Minibinder design against RimM

The binder covers a patch of β-strands and adjoining loops in the C-terminal part of ribosome maturation factor RimM from a Nitrospirota bacterium. The patch has nonpolar side chains in the middle, charged ones at the rim, and a strand edge open to backbone hydrogen bonding. All structures and outcomes described here are model predictions, and none has been checked by experiment.

Target sequence: MRQRPEDAESEKLKIKIGKLHRPHGVDGEIKFHSFFEHDVVENLTGSVITLVPDNGKPAFDIKFASIRPGPKHDIAKFDGVNSPEQAGRLTNCDVFAPREKMPDLPQGRYYYEEVVGLPVFHPGGAALGILTGFFSAGDKDVWAIKTGDGAELLVPCLPETLKEVDLEGRRIVMKPLDGMD

Starting binder sequence: QMLTKEEVKSILSYFKKRGRDSRSVTFGGQKLYFKYLPDDDKFEATVTKGDETRRYEFPVEELKQ

The binder has 65 residues, so every residue below with a number above 100 belongs to the target. In the starting design, the binder's first helix lies across the patch. I11, Y14 and F15 together cover target F135, A144, E152 and L154, while E7 forms a salt bridge with K140 and R18 forms one with E152. The binder's first strand, including V25, T26 and F27, runs alongside target E152 to L154. Each mutant is made from the best design so far and compared with it.

1. F27L/Y33S/K49L. Binder F27, in the first strand, rests against target K140, V142, L154 and P156. Y33 and K49, in the second and third strands, make no lasting contact with the target. The mutant underperforms the starting design in silico and is dropped. L27 keeps V142, L154 and P156 but no longer reaches K140, and the R18 salt bridge to E152 disappears. Leucine may cover this spot less well than a ring, though the other two edits could also matter by disturbing the binder's own sheet.

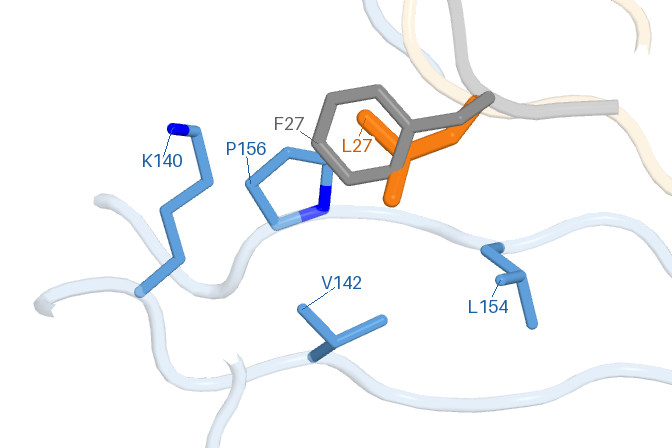
F27L beside target K140, V142, L154 and P156, with the old side chain in gray, the new one in orange and target residues in blue. In every panel, a dashed line is a polar contact in that particular model; the text counts only contacts that most of the models share.

2. Y14F. This edit removes the hydroxyl from a helix residue that lies on target F135 and A144. Predicted binding is reduced, so tyrosine stays. F14 keeps both partners and adds G133, while V25 picks up L154. The contacts offer no clear reason for the decline.

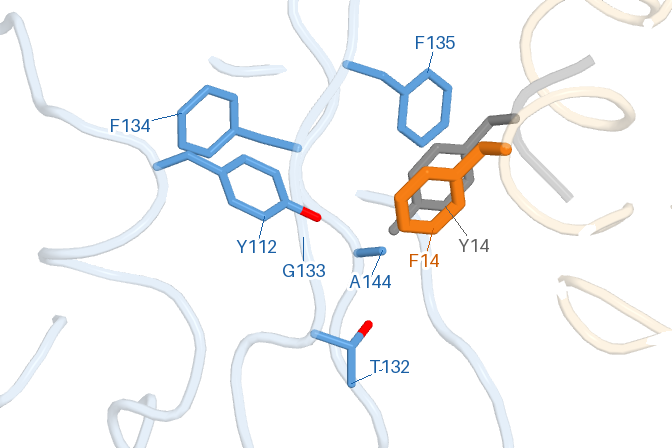
Y14F with target Y112, G133, F135 and A144.

3. T26I. Binder T26 pairs with target E152 and L154 through backbone hydrogen bonds and also touches L153. The mutant is a poorer predicted binder than the starting design and is set aside. I26 retains all of these interactions, V25 shifts from E152 to L154, and Y14 gains a hydrogen bond to the T132 backbone. The strand pairing is intact and the cause is unclear, but a greasier side chain brings no apparent benefit here.

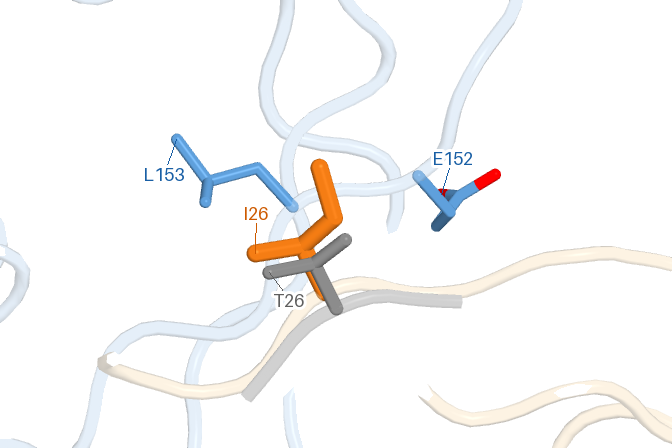
T26I next to target E152 and L153.

4. Y14L. A branched aliphatic side chain replaces the ring that sits on target F135 and A144. Computed binding goes down sharply, and the edit is discarded. The mutant cannot be placed on the target with confidence, so its contacts are unknown. A plausible reading is that this stretch of strand needs a broad, flat ring over it, which leucine cannot supply.

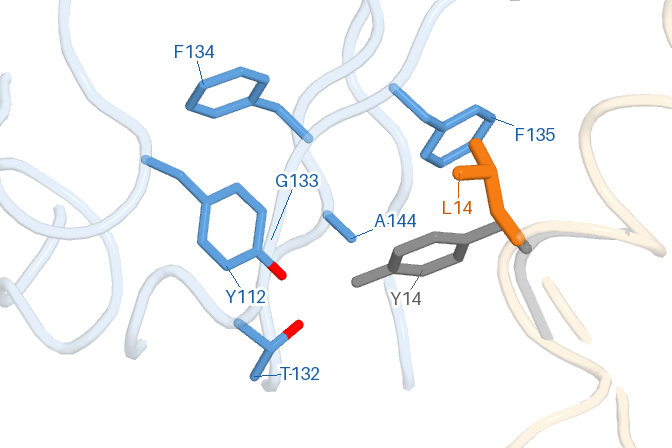
Y14L laid onto the earlier design's pose, with target G133, F135 and A144.

5. S10D. Binder S10, in the first helix, touches target A137 where the strand turns into a loop. The mutant outperforms the starting design in silico and becomes the best design so far. D10 still touches A137 and adds a hydrogen bond to the backbone of G138. A carboxylate is a good acceptor for exposed backbone NH groups, so it probably helps hold the helix against the loop. The gain comes despite the loss of the R18 salt bridge to E152.

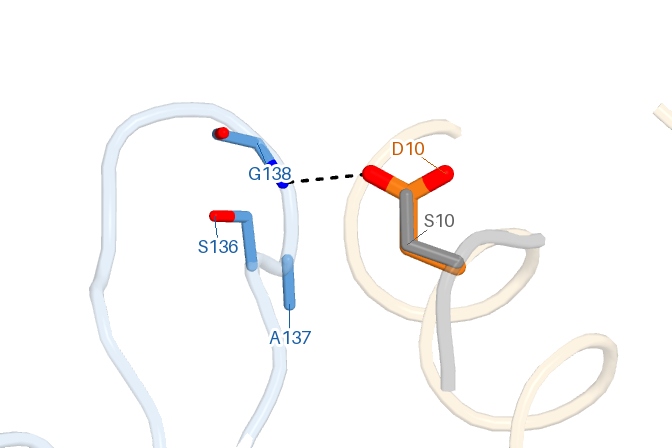
S10D near target S136, A137 and G138.

6. E6D. In the S10D design, binder E6 lies near the start of the helix and only grazes target G138. The edit shortens it while keeping its charge. Predicted binding is essentially unchanged, and E6 is retained. D6 has no persistent contact with the target, and neighbouring E7 stops lying against K140. The position seems too peripheral for the shortening to matter.

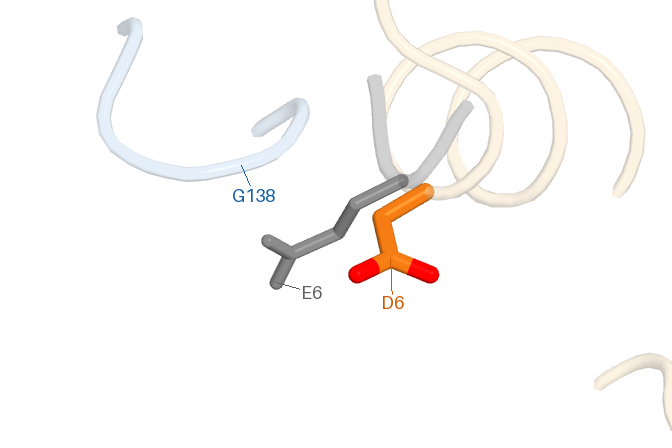
E6D near target G138.

7. E6L/Y14N/F15L. All three edits fall in the first helix, where E6 brushes target G138, Y14 covers F135 and A144, and F15 lies against E152 and L154. This mutant scores far below the S10D design in the predictions and is not kept. L6 settles against G138, but N14 holds only F135 and L15 only E152. R18 bonds to T132 and E152, and I11 reaches A137, without making up the difference. Removing both rings from the middle of the interface is the likely cause, although the share of each edit cannot be separated.

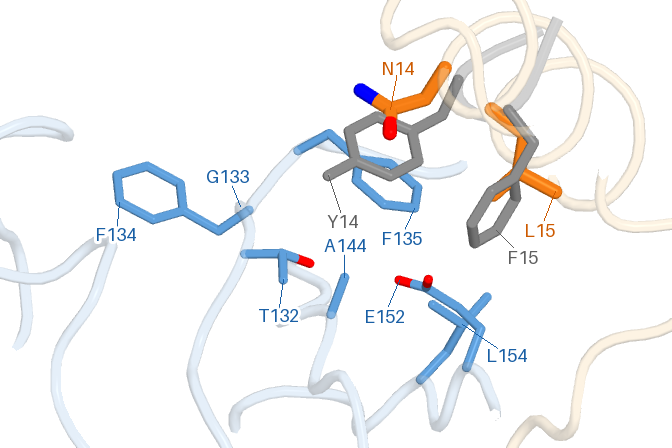
Y14N and F15L with target F135, A144, E152 and L154.

8. Y14F/S24T/T26K. Binder Y14 sits on target F135 and A144, S24 is just within reach of E152, and T26 touches L153 while pairing with the target strand. Computed binding stays about level, so the S10D design remains the best so far. F14 adds G133, and T24 lightly brushes A151 and E152. K26 gives up L153 but keeps the backbone hydrogen bonds, while V25 loses E152 and E7 rests less on K140. The cost of Y14F in mutant 2 does not show here, and either the accompanying edits or D10 could account for that.

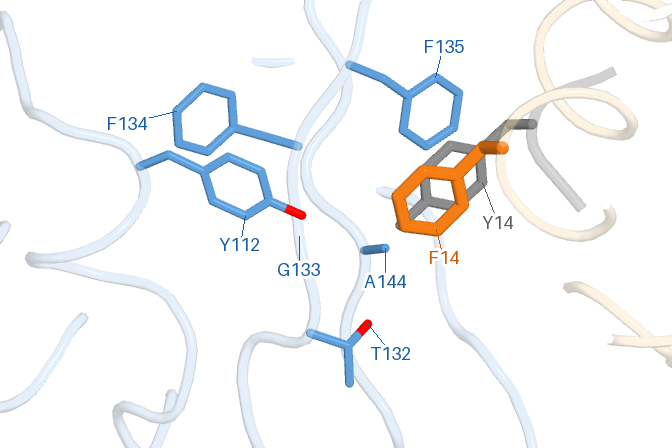
Y14F with target Y112, G133, F135 and A144.

9. Y14F/T26L/F27M. The edit over target F135 and A144 is now combined with two in the first strand, where T26 touches L153 and F27 meets K140, V142, L154 and P156. Predicted binding is reduced relative to the S10D design, which is kept. F14 again adds G133 and R18 bonds to T132 and E152. However, L26 loses L153, M27 loses K140, and E7 also stops resting on K140. Thinner coverage around K140 may contribute, but no single edit can be blamed.

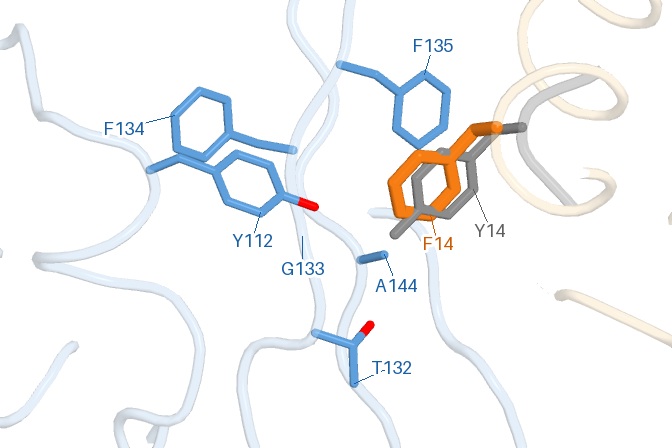
Y14F with target G133, F134, F135 and A144.

10. Y14W. A larger ring system replaces the tyrosine on target F135 and A144. The mutant scores about level with the S10D design in silico and is not carried forward. W14 spreads over T132 and G133 as well as the original partners. Meanwhile E7 lies less against K140 and comes close to the like-charged D139, which may offset the added coverage. The site appears to have room for a bigger aromatic without rewarding it.

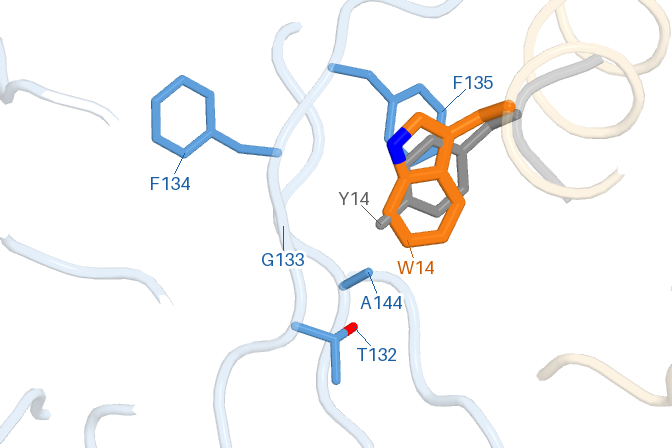
Y14W with target T132, G133, F135 and A144.

11. E7H/D10W/V25R. Binder E7 touches target A137 and K140 and forms the salt bridge to K140. D10 hydrogen-bonds to the G138 backbone, and V25 lies against E152 and L154. The mutant is a much poorer predicted binder, and all three edits are dropped. No reliable bound arrangement emerges, so any explanation rests on the parent's structure. Both acidic groups facing the loop are gone, and a long, charged arginine is placed by nonpolar L154. Any of these changes could be responsible.

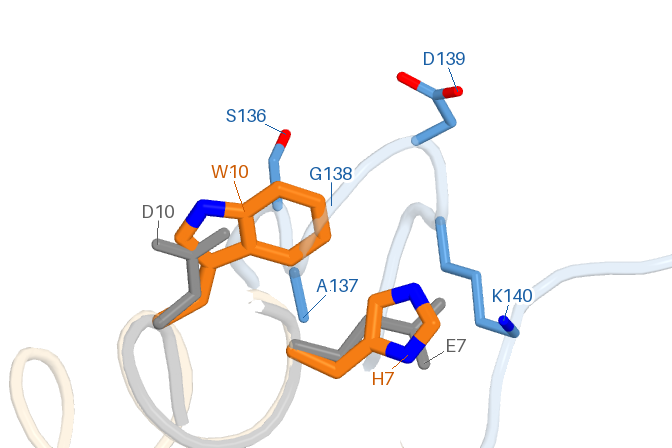
E7H and D10W laid onto the earlier design's pose, with target A137, G138, D139 and K140.

12. E6L. The glutamate that skims target G138 becomes leucine, this time as a lone edit. Computed binding hardly moves, and the S10D design stands. L6 makes fuller contact with G138, while E7 rests less on K140. Together with E6D, this suggests that position 6 is tolerant. It also points to Y14N and F15L as the source of the large drop in mutant 7.

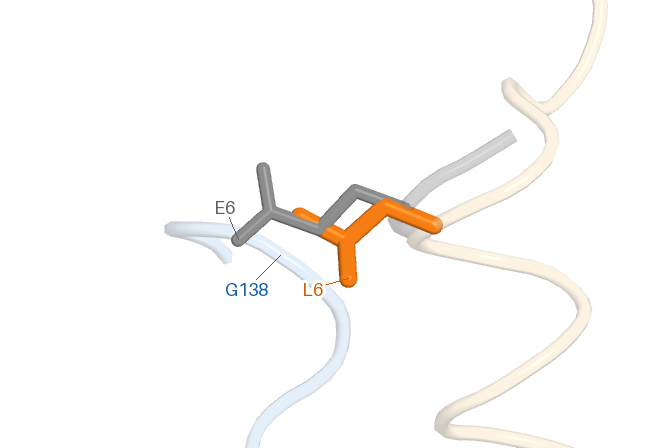
E6L near target G138.

13. Y14F/V25A/T26K. Binder Y14 covers target F135 and A144, V25 touches E152 and L154, and T26 touches L153 alongside its backbone pairing. Predicted binding is improved, and this mutant, which also carries D10, becomes the best design so far. F14 adds G133, A25 still reaches both of valine's partners, and K26 keeps the backbone bonds. R18 regains its hydrogen bond to T132 and its salt bridge to E152, while F27 loses V142 and E7 rests less on K140. Mutant 8 shares Y14F and T26K without a gain, so the smaller residue at 25 may let the strand and helix seat more snugly. That mutant also has S24T, however, so the comparison does not isolate V25A.

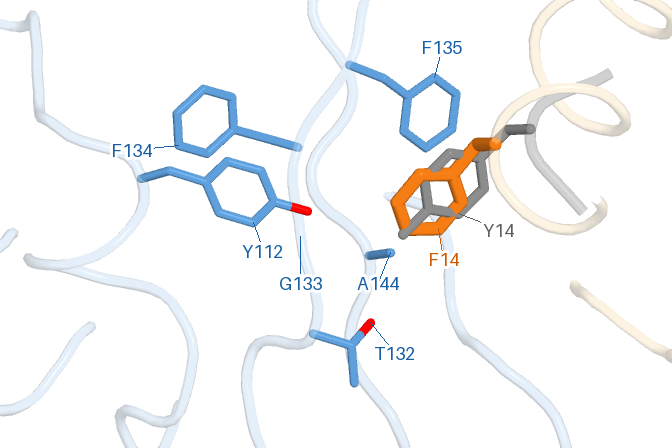
Y14F with target Y112, G133, F135 and A144.

14. S24T. In the new design, binder S24 makes a backbone hydrogen bond with target E152, extending the strand pairing. The mutant performs much like its parent in silico, and serine stays. T24 only brushes A151 and E152, without that bond, so this end of the pairing seems to matter little. Since this mutant differs from mutant 8 only at position 25, the result lends indirect support to a role for V25A.

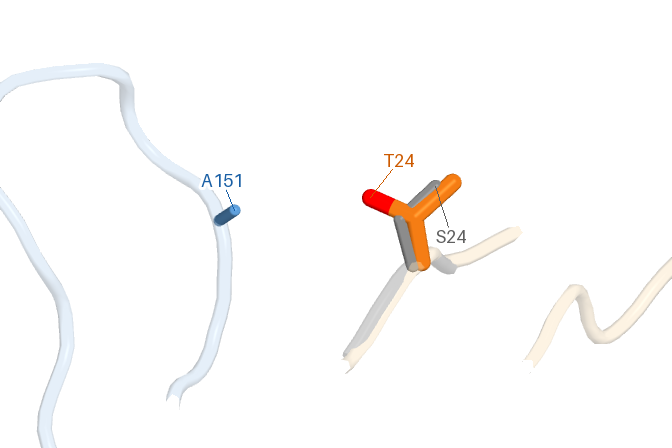
S24T near target A151.

15. F27M/G28L/Q65N. Binder F27 now rests on target K140, L154 and P156. G28, in the following loop, has faint contact with L154, L177 and G179, and the terminal Q65 has no regular partner on the target. Predicted binding is about unchanged, and the edits are not adopted. M27 touches V142, L154 and P156, while L28 lies against K140 and P156. N65 stays clear of the target, and E7 moves close to the like-charged D139. Leucine may be taking over the K140 coverage that methionine gives up.

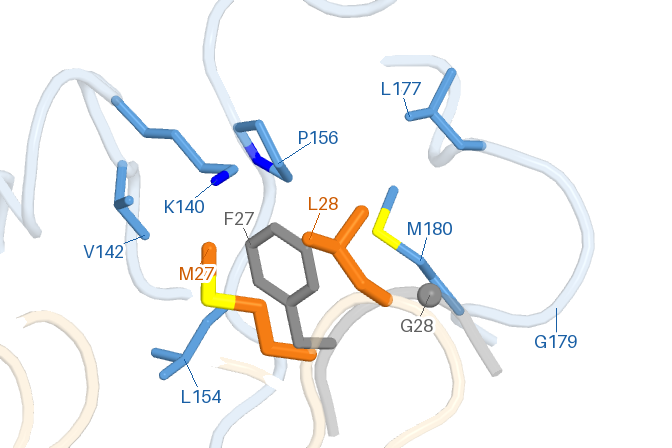
F27M and G28L with target K140, V142, L154, P156 and L177.

The best design overall is mutant 13, which carries S10D/Y14F/V25A/T26K. It is a better predicted binder than the starting design, and its interface is modelled with confidence.

Final binder sequence: QMLTKEEVKDILSFFKKRGRDSRSAKFGGQKLYFKYLPDDDKFEATVTKGDETRRYEFPVEELKQ

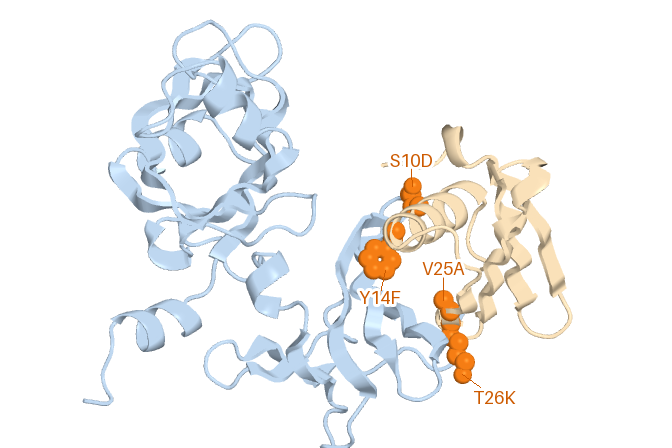
The final complex, with the target in pale blue, the binder in pale orange and the side chains that differ from the start as orange spheres.

Against this target, the predictions favor a helix with a nonpolar centre, where binder I11, F14 and F15 cover target F135, A144 and L154. Position 14 needs an aromatic ring, with the best choice depending on the rest of the design. Leucine there, or loss of the rings at 14 and 15 together, carries a large predicted cost. At the rim, the models favor aspartate at 10 to hydrogen-bond with the G138 backbone. The final design also keeps E7 paired with K140 and R18 with T132 and E152, although R18's bonds appear in poorer mutants too.

The binder's first strand should keep its backbone pairing with target E152 and L154. The favored combination is a small alanine at 25, lysine at 26 and phenylalanine at 27 over L154 and P156. No mutant with an aliphatic residue at 26, or without the ring at 27, improves predicted binding. Replacing both acids at 7 and 10 while putting arginine at 25 is best avoided, and the edits tried at positions 6 and 24 make little computed difference.